Researcher: The target is cytochrome b-c1 complex subunit 7 from Myida.

Target sequence: MGILSRVVNSIPGLSGLIWRTAEFPKLGLMIHDLYCPIKSPVVKEAIKRLPERVAVERQLRISRAITLGMAHKHLPQEEWMTPEKNVPYMDEAIKQVEREMNLKAQLNEQIYSFKSSNLAISGSLKHALPPSK

Starting antibody Fv, numbered sequentially along each chain: VH: EVQLQESGPSLVKPSQTLSLTCSVTGDSIIFDGWSWIRKFPGNKLEYMGYIYYDGSAYYHPSLKSRISITRDTSKNQYYLQLNSVTTEDTATYYCASYRGEVWGAGTTVTVSS VL: DIVLTQSPATLSVTPGDSVSLSCRASQSIINDVHWYQQKSHESPRLLIKYAATRESGIPSRFSGSGSGTDFTLSINSVETEDFGMYFCQQDYEKPTTFGGGTKLEIK

Modeller: Every structure and binding outcome here is computed, not measured.

Researcher: How does heavy-chain Y52L affect the bound state?

Modeller: It is predicted to stabilise it. Tyr52, in CDR-H2, packs against target Val56, whereas leucine only grazes target Val56, Gln59 and Leu60. Heavy-chain Tyr53 also loses its hydrogen bond to target Gln59. A smaller aliphatic side chain may suit this partly hydrophobic stretch of helix, but the contacts don't explain the gain. This mutant becomes the incumbent, the design to build on and compare against.

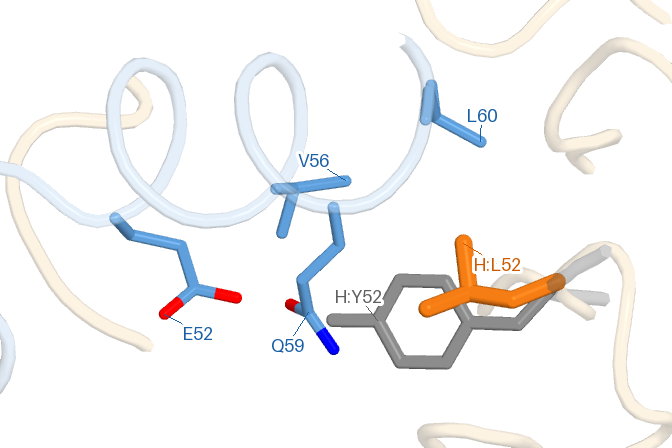
Heavy-chain Y52L beside target Glu52, Val56, Gln59 and Leu60, with the old side chain gray, the new one orange and target residues blue. Throughout, dashed lines are the polar contacts of just the one model drawn; the text goes by what most predictions agree on, which may be fewer bonds.

Researcher: How does heavy-chain Y98D bind compared with the incumbent?

Modeller: Far more weakly, by prediction. Tyr98 in CDR-H3 rests against target Arg53 and Val56, and with aspartate the antibody has no reliable placement. A short, charged side chain is probably a poor cover for valine, even with an arginine nearby.

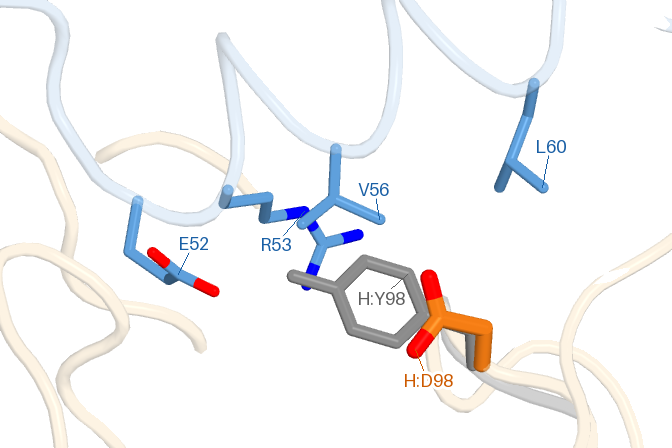
Heavy-chain Y98D overlaid on the incumbent's pose, with target Glu52, Arg53, Val56 and Leu60.

Researcher: What happens to binding with heavy-chain D32G/Y50T plus light-chain Y50L/Y92K?

Modeller: It likely drops sharply, and no dependable complex emerges. In the incumbent, heavy-chain Asp32 only brushes target Leu60, but heavy-chain Tyr50 hydrogen-bonds to target Glu52. Light-chain Tyr50 covers target Arg53, Val54 and Glu57, hydrogen-bonding to the glutamate, while light-chain Tyr92 lies against target Pro51. With these rings all replaced together, no single mutation can be blamed.

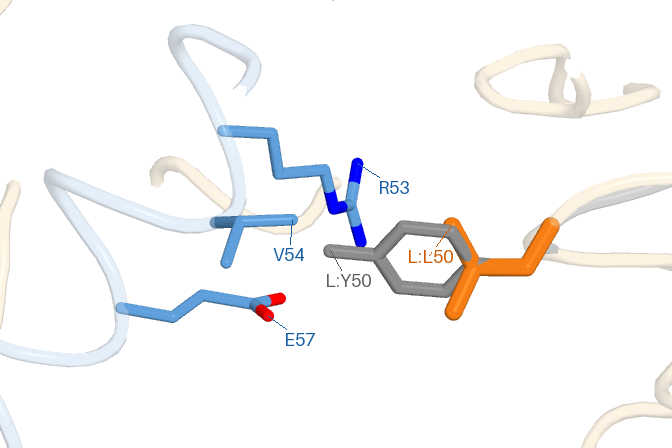
Light-chain Y50L overlaid on the incumbent's pose, with target Arg53, Val54 and Glu57.

Researcher: What is the impact of heavy-chain Y98F on the bound state?

Modeller: The model has it destabilised. Phenylalanine packs against target Arg53 and Val56 just as tyrosine does, so the contacts offer no explanation. Since it costs less than aspartate, I infer that the ring does much of the work and the hydroxyl adds something.

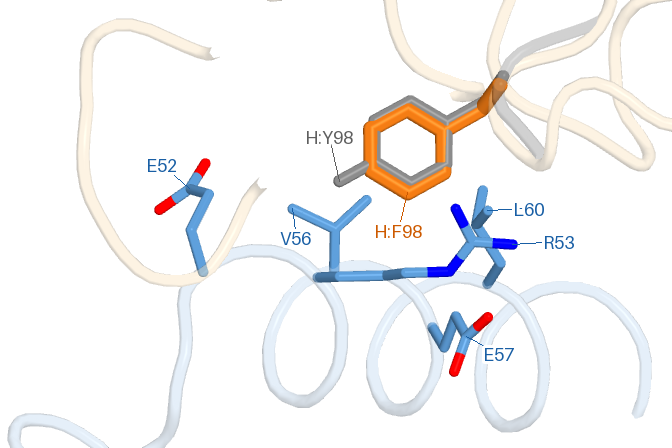
Heavy-chain Y98F with target Glu52, Arg53, Val56, Glu57 and Leu60.

Researcher: How does heavy-chain F31S/L52Y/D54N/S56G compare with the incumbent?

Modeller: It is expected to bind much more weakly, and its position on the target is uncertain. Serine removes the CDR-H1 ring that lies against target Arg64 and Thr67, and position 52 reverts to the less favored tyrosine. Heavy-chain Asp54 and Ser56 have no consistent contact to lose. The missing ring is a plausible cause, though it isn't tested alone.

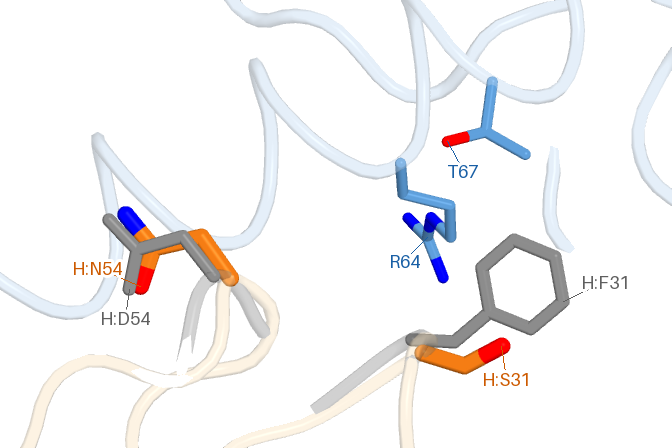
Heavy-chain F31S and D54N overlaid on the incumbent's pose, with target Arg64 and Thr67.

Researcher: What happens with heavy-chain Y50V/L52N/Y98N plus light-chain Y50I?

Modeller: Predicted binding falls steeply, with no trustworthy docking. Heavy-chain Val50 cannot hydrogen-bond to target Glu52, nor light-chain Ile50 to target Glu57. The asparagines put small polar groups where leucine and tyrosine meet target Val56. Any of these could contribute.

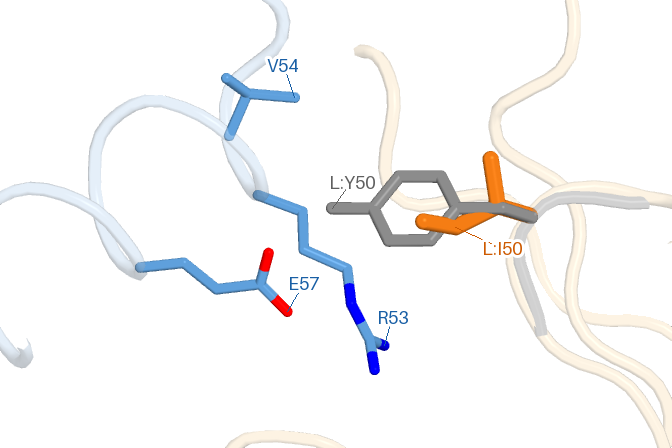
Light-chain Y50I overlaid on the incumbent's pose, with target Arg53, Val54 and Glu57.

Researcher: How would you characterise the bound state with heavy-chain Y50D?

Modeller: Strongly destabilised in the prediction, with no settled arrangement. Tyr50 in CDR-H2 hydrogen-bonds to target Glu52. Aspartate is shorter, cannot normally donate that bond and brings a negative charge toward the glutamate, which probably explains the loss.

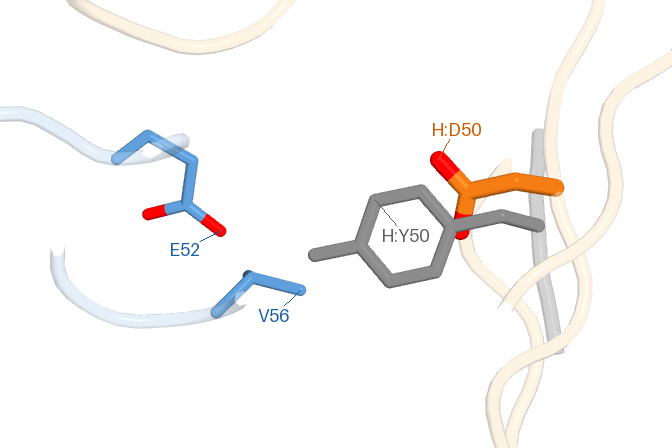
Heavy-chain Y50D with target Glu52 and Val56.

Researcher: Describe how heavy-chain R99W binds relative to the incumbent.

Modeller: Much more weakly, according to the model, which cannot place it with confidence. Arg99 in CDR-H3 packs against target Arg53, hydrogen-bonds to it through backbone and forms a salt bridge with target Glu57. Tryptophan gives up the charge, and its rigid bulk may also fit badly.

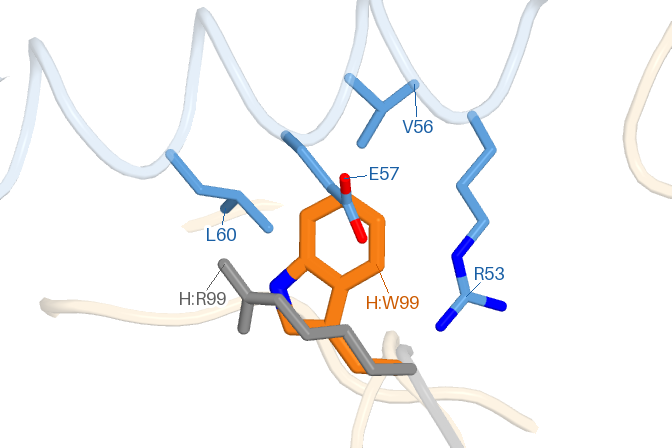
Heavy-chain R99W overlaid on the incumbent's pose, with target Arg53, Val56, Glu57 and Leu60.

Researcher: What does heavy-chain Y53L do to binding?

Modeller: It likely lowers it. Tyr53 in CDR-H2 spans target Gln59, Leu60 and Ser63, while leucine reaches only Ser63. Heavy-chain Asp54 gains a hydrogen bond to target Gln59, and heavy-chain Tyr98 now meets target Leu60, but these apparently don't compensate. Leucine may offer the serine too little, having neither a broad ring nor a polar group.

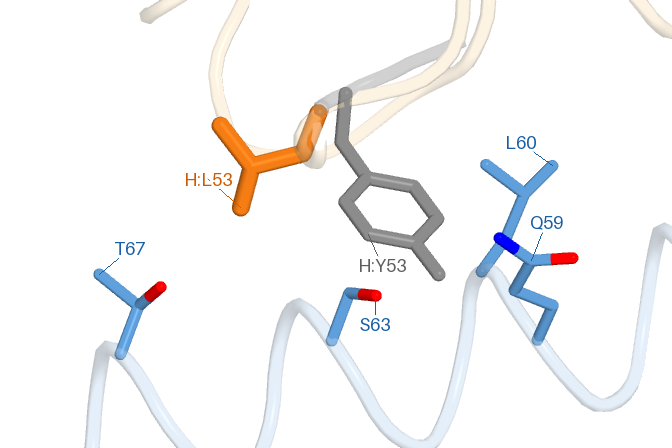
Heavy-chain Y53L with target Gln59, Leu60, Ser63 and Thr67.

Researcher: How does the bound state respond to heavy-chain Y50K/L52V plus light-chain D32E/H34W?

Modeller: It is computed to be greatly destabilised, leaving no credible pose. The mutant replaces heavy-chain Tyr50, the partner of target Glu52, and light-chain His34, which packs against and hydrogen-bonds to target Arg53. Heavy-chain Leu52 and light-chain Asp32 make only glancing contact beforehand. Tryptophan might crowd the arginine, but the effects can't be separated.

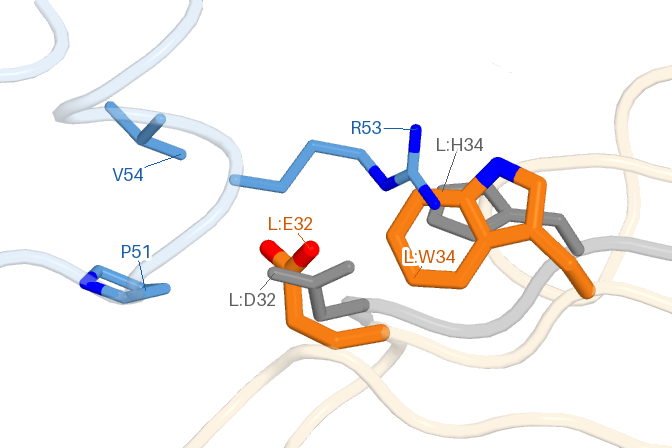
Light-chain D32E and H34W with target Pro51, Arg53 and Val54.

Researcher: How does heavy-chain F31W/G33F/Y53I plus light-chain D91E bind against the incumbent?

Modeller: More weakly, in the prediction, despite new packing. Heavy-chain Phe33 covers target Val56, Gln59 and Leu60, heavy-chain Trp31 shifts to target Thr67 and Leu68, and heavy-chain Ile53 meets target Ser63 and Arg64. Light-chain Glu91 keeps the salt bridge to target Arg53.

However, the hydrogen bonds from heavy-chain Tyr50 to target Glu52 and from light-chain His34 to target Arg53 disappear. Heavy-chain Arg99 loses target Glu57 and approaches the like-charged target Arg64. The added bulk may displace these polar pairings.

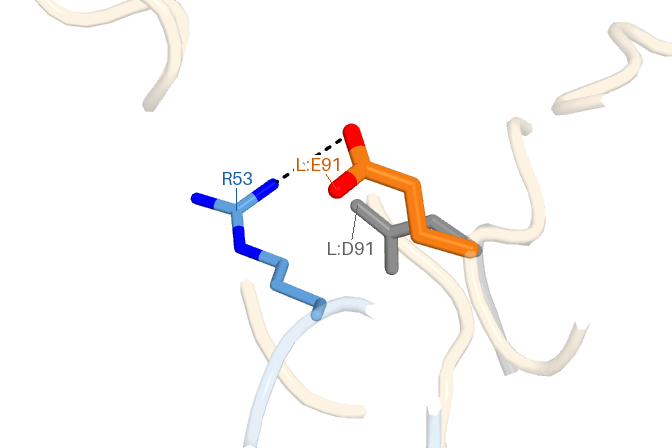
Light-chain D91E with target Arg53.

Researcher: What happens to binding with heavy-chain I30N/Y53S plus light-chain D32Y/Y50M?

Modeller: It likely goes up, and this mutant becomes the incumbent. Light-chain Tyr32 in CDR-L1 packs over target Pro51, Arg53 and Val54, where aspartate made scant contact. Heavy-chain Ser53 trades the ring's packing for a hydrogen bond to target Ser63. Heavy-chain Leu52 settles against target Gln59 and Leu60, and heavy-chain Tyr50 against target Val56.

There are losses too. Light-chain Met50 only skims target Arg53, giving up the tyrosine's bond to target Glu57, and heavy-chain Asn30 loses a faint contact with target Ser63 and Thr67. Heavy-chain Arg99 drops its backbone bond to target Arg53, and light-chain Lys94 its salt bridge to target Glu52. The new ring may take over from light-chain Tyr50, but the credit belongs to the set.

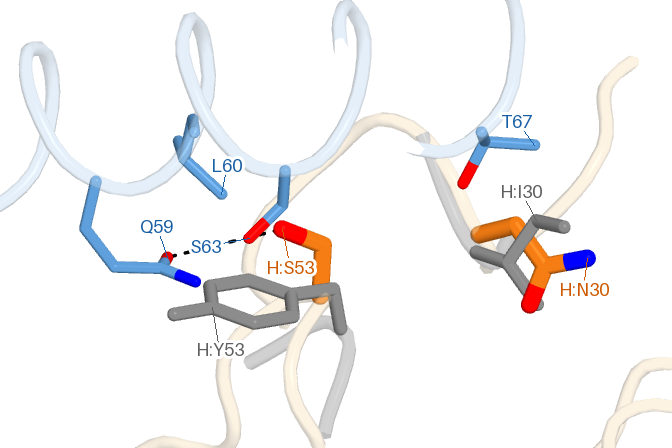
Heavy-chain Y53S and I30N with target Gln59, Leu60, Ser63 and Thr67.

Researcher: What is the effect on the bound state of heavy-chain D32N/Y50F/L52Y plus light-chain D91N?

Modeller: It is modelled as less stable. Heavy-chain Phe50 keeps target Val56 but cannot hydrogen-bond to target Glu52, and light-chain Asn91 loses the salt bridge to target Arg53. Heavy-chain Tyr52 misses target Leu60, which heavy-chain Asn32 still only brushes. Heavy-chain Tyr98 and light-chain Thr96 gain hydrogen bonds to target Glu52, apparently without making up the difference.

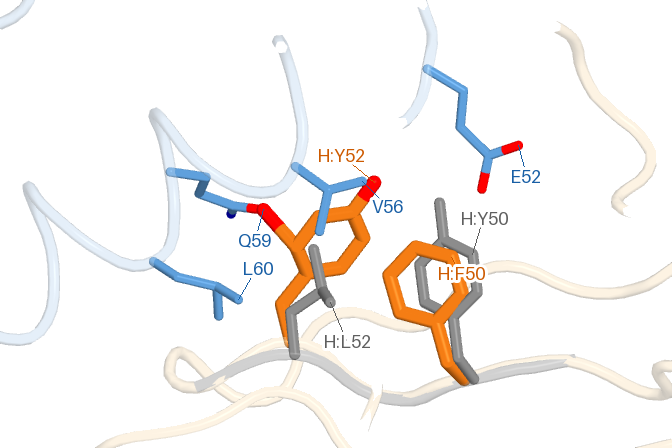
Heavy-chain L52Y and Y50F with target Glu52, Val56, Gln59 and Leu60.

Researcher: How does heavy-chain L52P bind compared with the incumbent?

Modeller: Less tightly, the model predicts. Leucine now packs against target Val56, Gln59 and Leu60, and proline retains only Gln59. It probably lacks the reach for the hydrophobic pair, and may also constrain the loop.

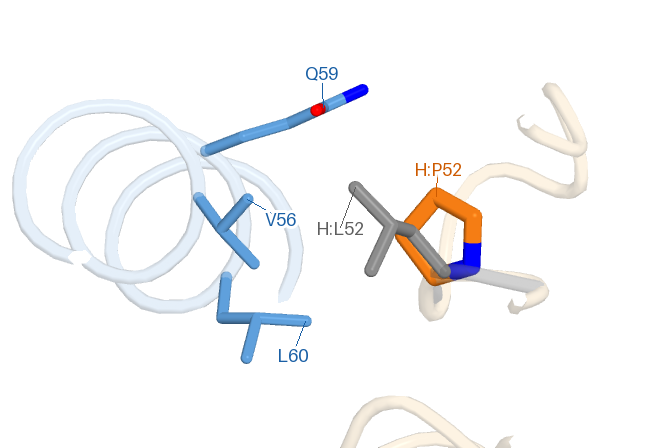
Heavy-chain L52P with target Val56, Gln59 and Leu60.

Researcher: What happens to binding with light-chain D91Y?

Modeller: It likely falls a long way. Tyrosine at this CDR-L3 position keeps the packing and backbone hydrogen bond with target Arg53, but not the salt bridge. Light-chain His34 also stops packing against that arginine, although heavy-chain Tyr98 starts to. I infer that the negative charge matters, with the ring's bulk perhaps adding to the cost.

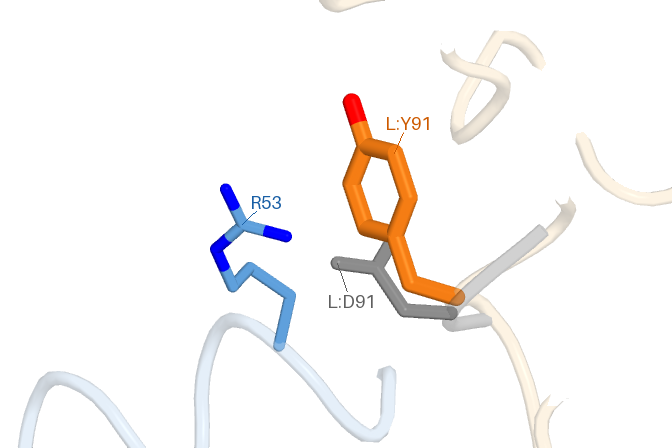
Light-chain D91Y with target Arg53.

Researcher: How does heavy-chain F31I/L52R plus light-chain Y92R/E93T affect the bound state?

Modeller: It is predicted to destabilise it greatly. Heavy-chain Ile31 loses target Arg64 and merely grazes target Leu60 and Thr67. Heavy-chain Arg52 forms a salt bridge with target Glu52 but abandons target Val56 and Leu60. Light-chain Arg92 preserves the tyrosine's contacts with target Pro51 and Glu52, while light-chain Thr93 loses a slight touch on that glutamate. Light-chain Lys94 regains its salt bridge there. The new charge pairs seem not to repay the lost packing.

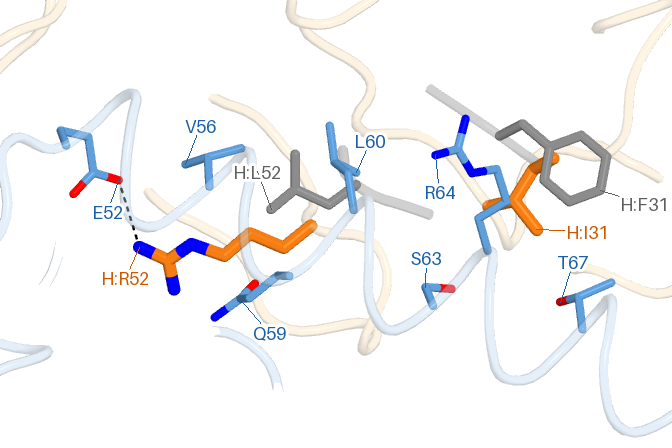
Heavy-chain L52R and F31I with target Glu52, Val56, Gln59, Leu60, Ser63, Arg64 and Thr67.

Researcher: Which design is best overall?

Modeller: The one carrying heavy-chain I30N/Y52L/Y53S and light-chain D32Y/Y50M. It is predicted to bind far better than the start, with a confidently modelled interface.

Its sequence: VH: EVQLQESGPSLVKPSQTLSLTCSVTGDSINFDGWSWIRKFPGNKLEYMGYILSDGSAYYHPSLKSRISITRDTSKNQYYLQLNSVTTEDTATYYCASYRGEVWGAGTTVTVSS VL: DIVLTQSPATLSVTPGDSVSLSCRASQSIINYVHWYQQKSHESPRLLIKMAATRESGIPSRFSGSGSGTDFTLSINSVETEDFGMYFCQQDYEKPTTFGGGTKLEIK

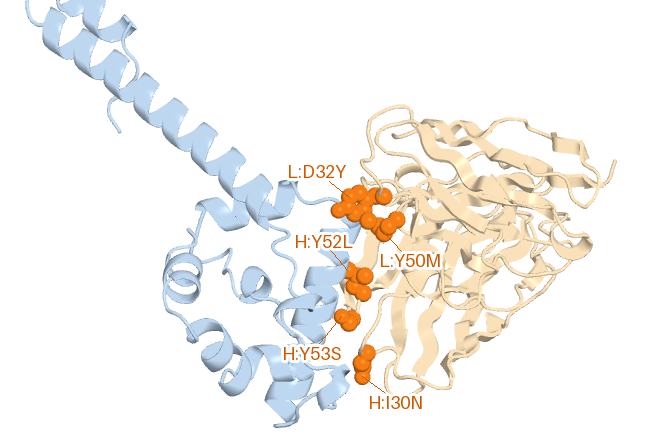
The whole final complex, with the target pale blue, the binder pale orange and side chains that differ from the start as orange spheres.

Researcher: What does this target want from a binder?

Modeller: The predictions favor polar anchors combined with close packing along the target's helix. Target Arg53 is held by light-chain Asp91 and His34, target Glu52 by the hydroxyl of heavy-chain Tyr50, and target Glu57 by heavy-chain Arg99. Target Val56 suits heavy-chain Tyr98 and Leu52, the leucine also covering target Leu60. Heavy-chain Phe31 supplies a ring for target Arg64 and Thr67. Light-chain Tyr32 over target Pro51 to Val54 and heavy-chain Ser53 beside target Ser63 also look useful, though they are favored only as part of a set.

The predictions argue against aspartate at heavy-chain 50 or 98, proline at heavy-chain 52, and bulky rings in place of the charges at heavy-chain 99 or light-chain 91. They also discourage adding packing or salt bridges at the expense of the existing anchors and hydrophobic contacts.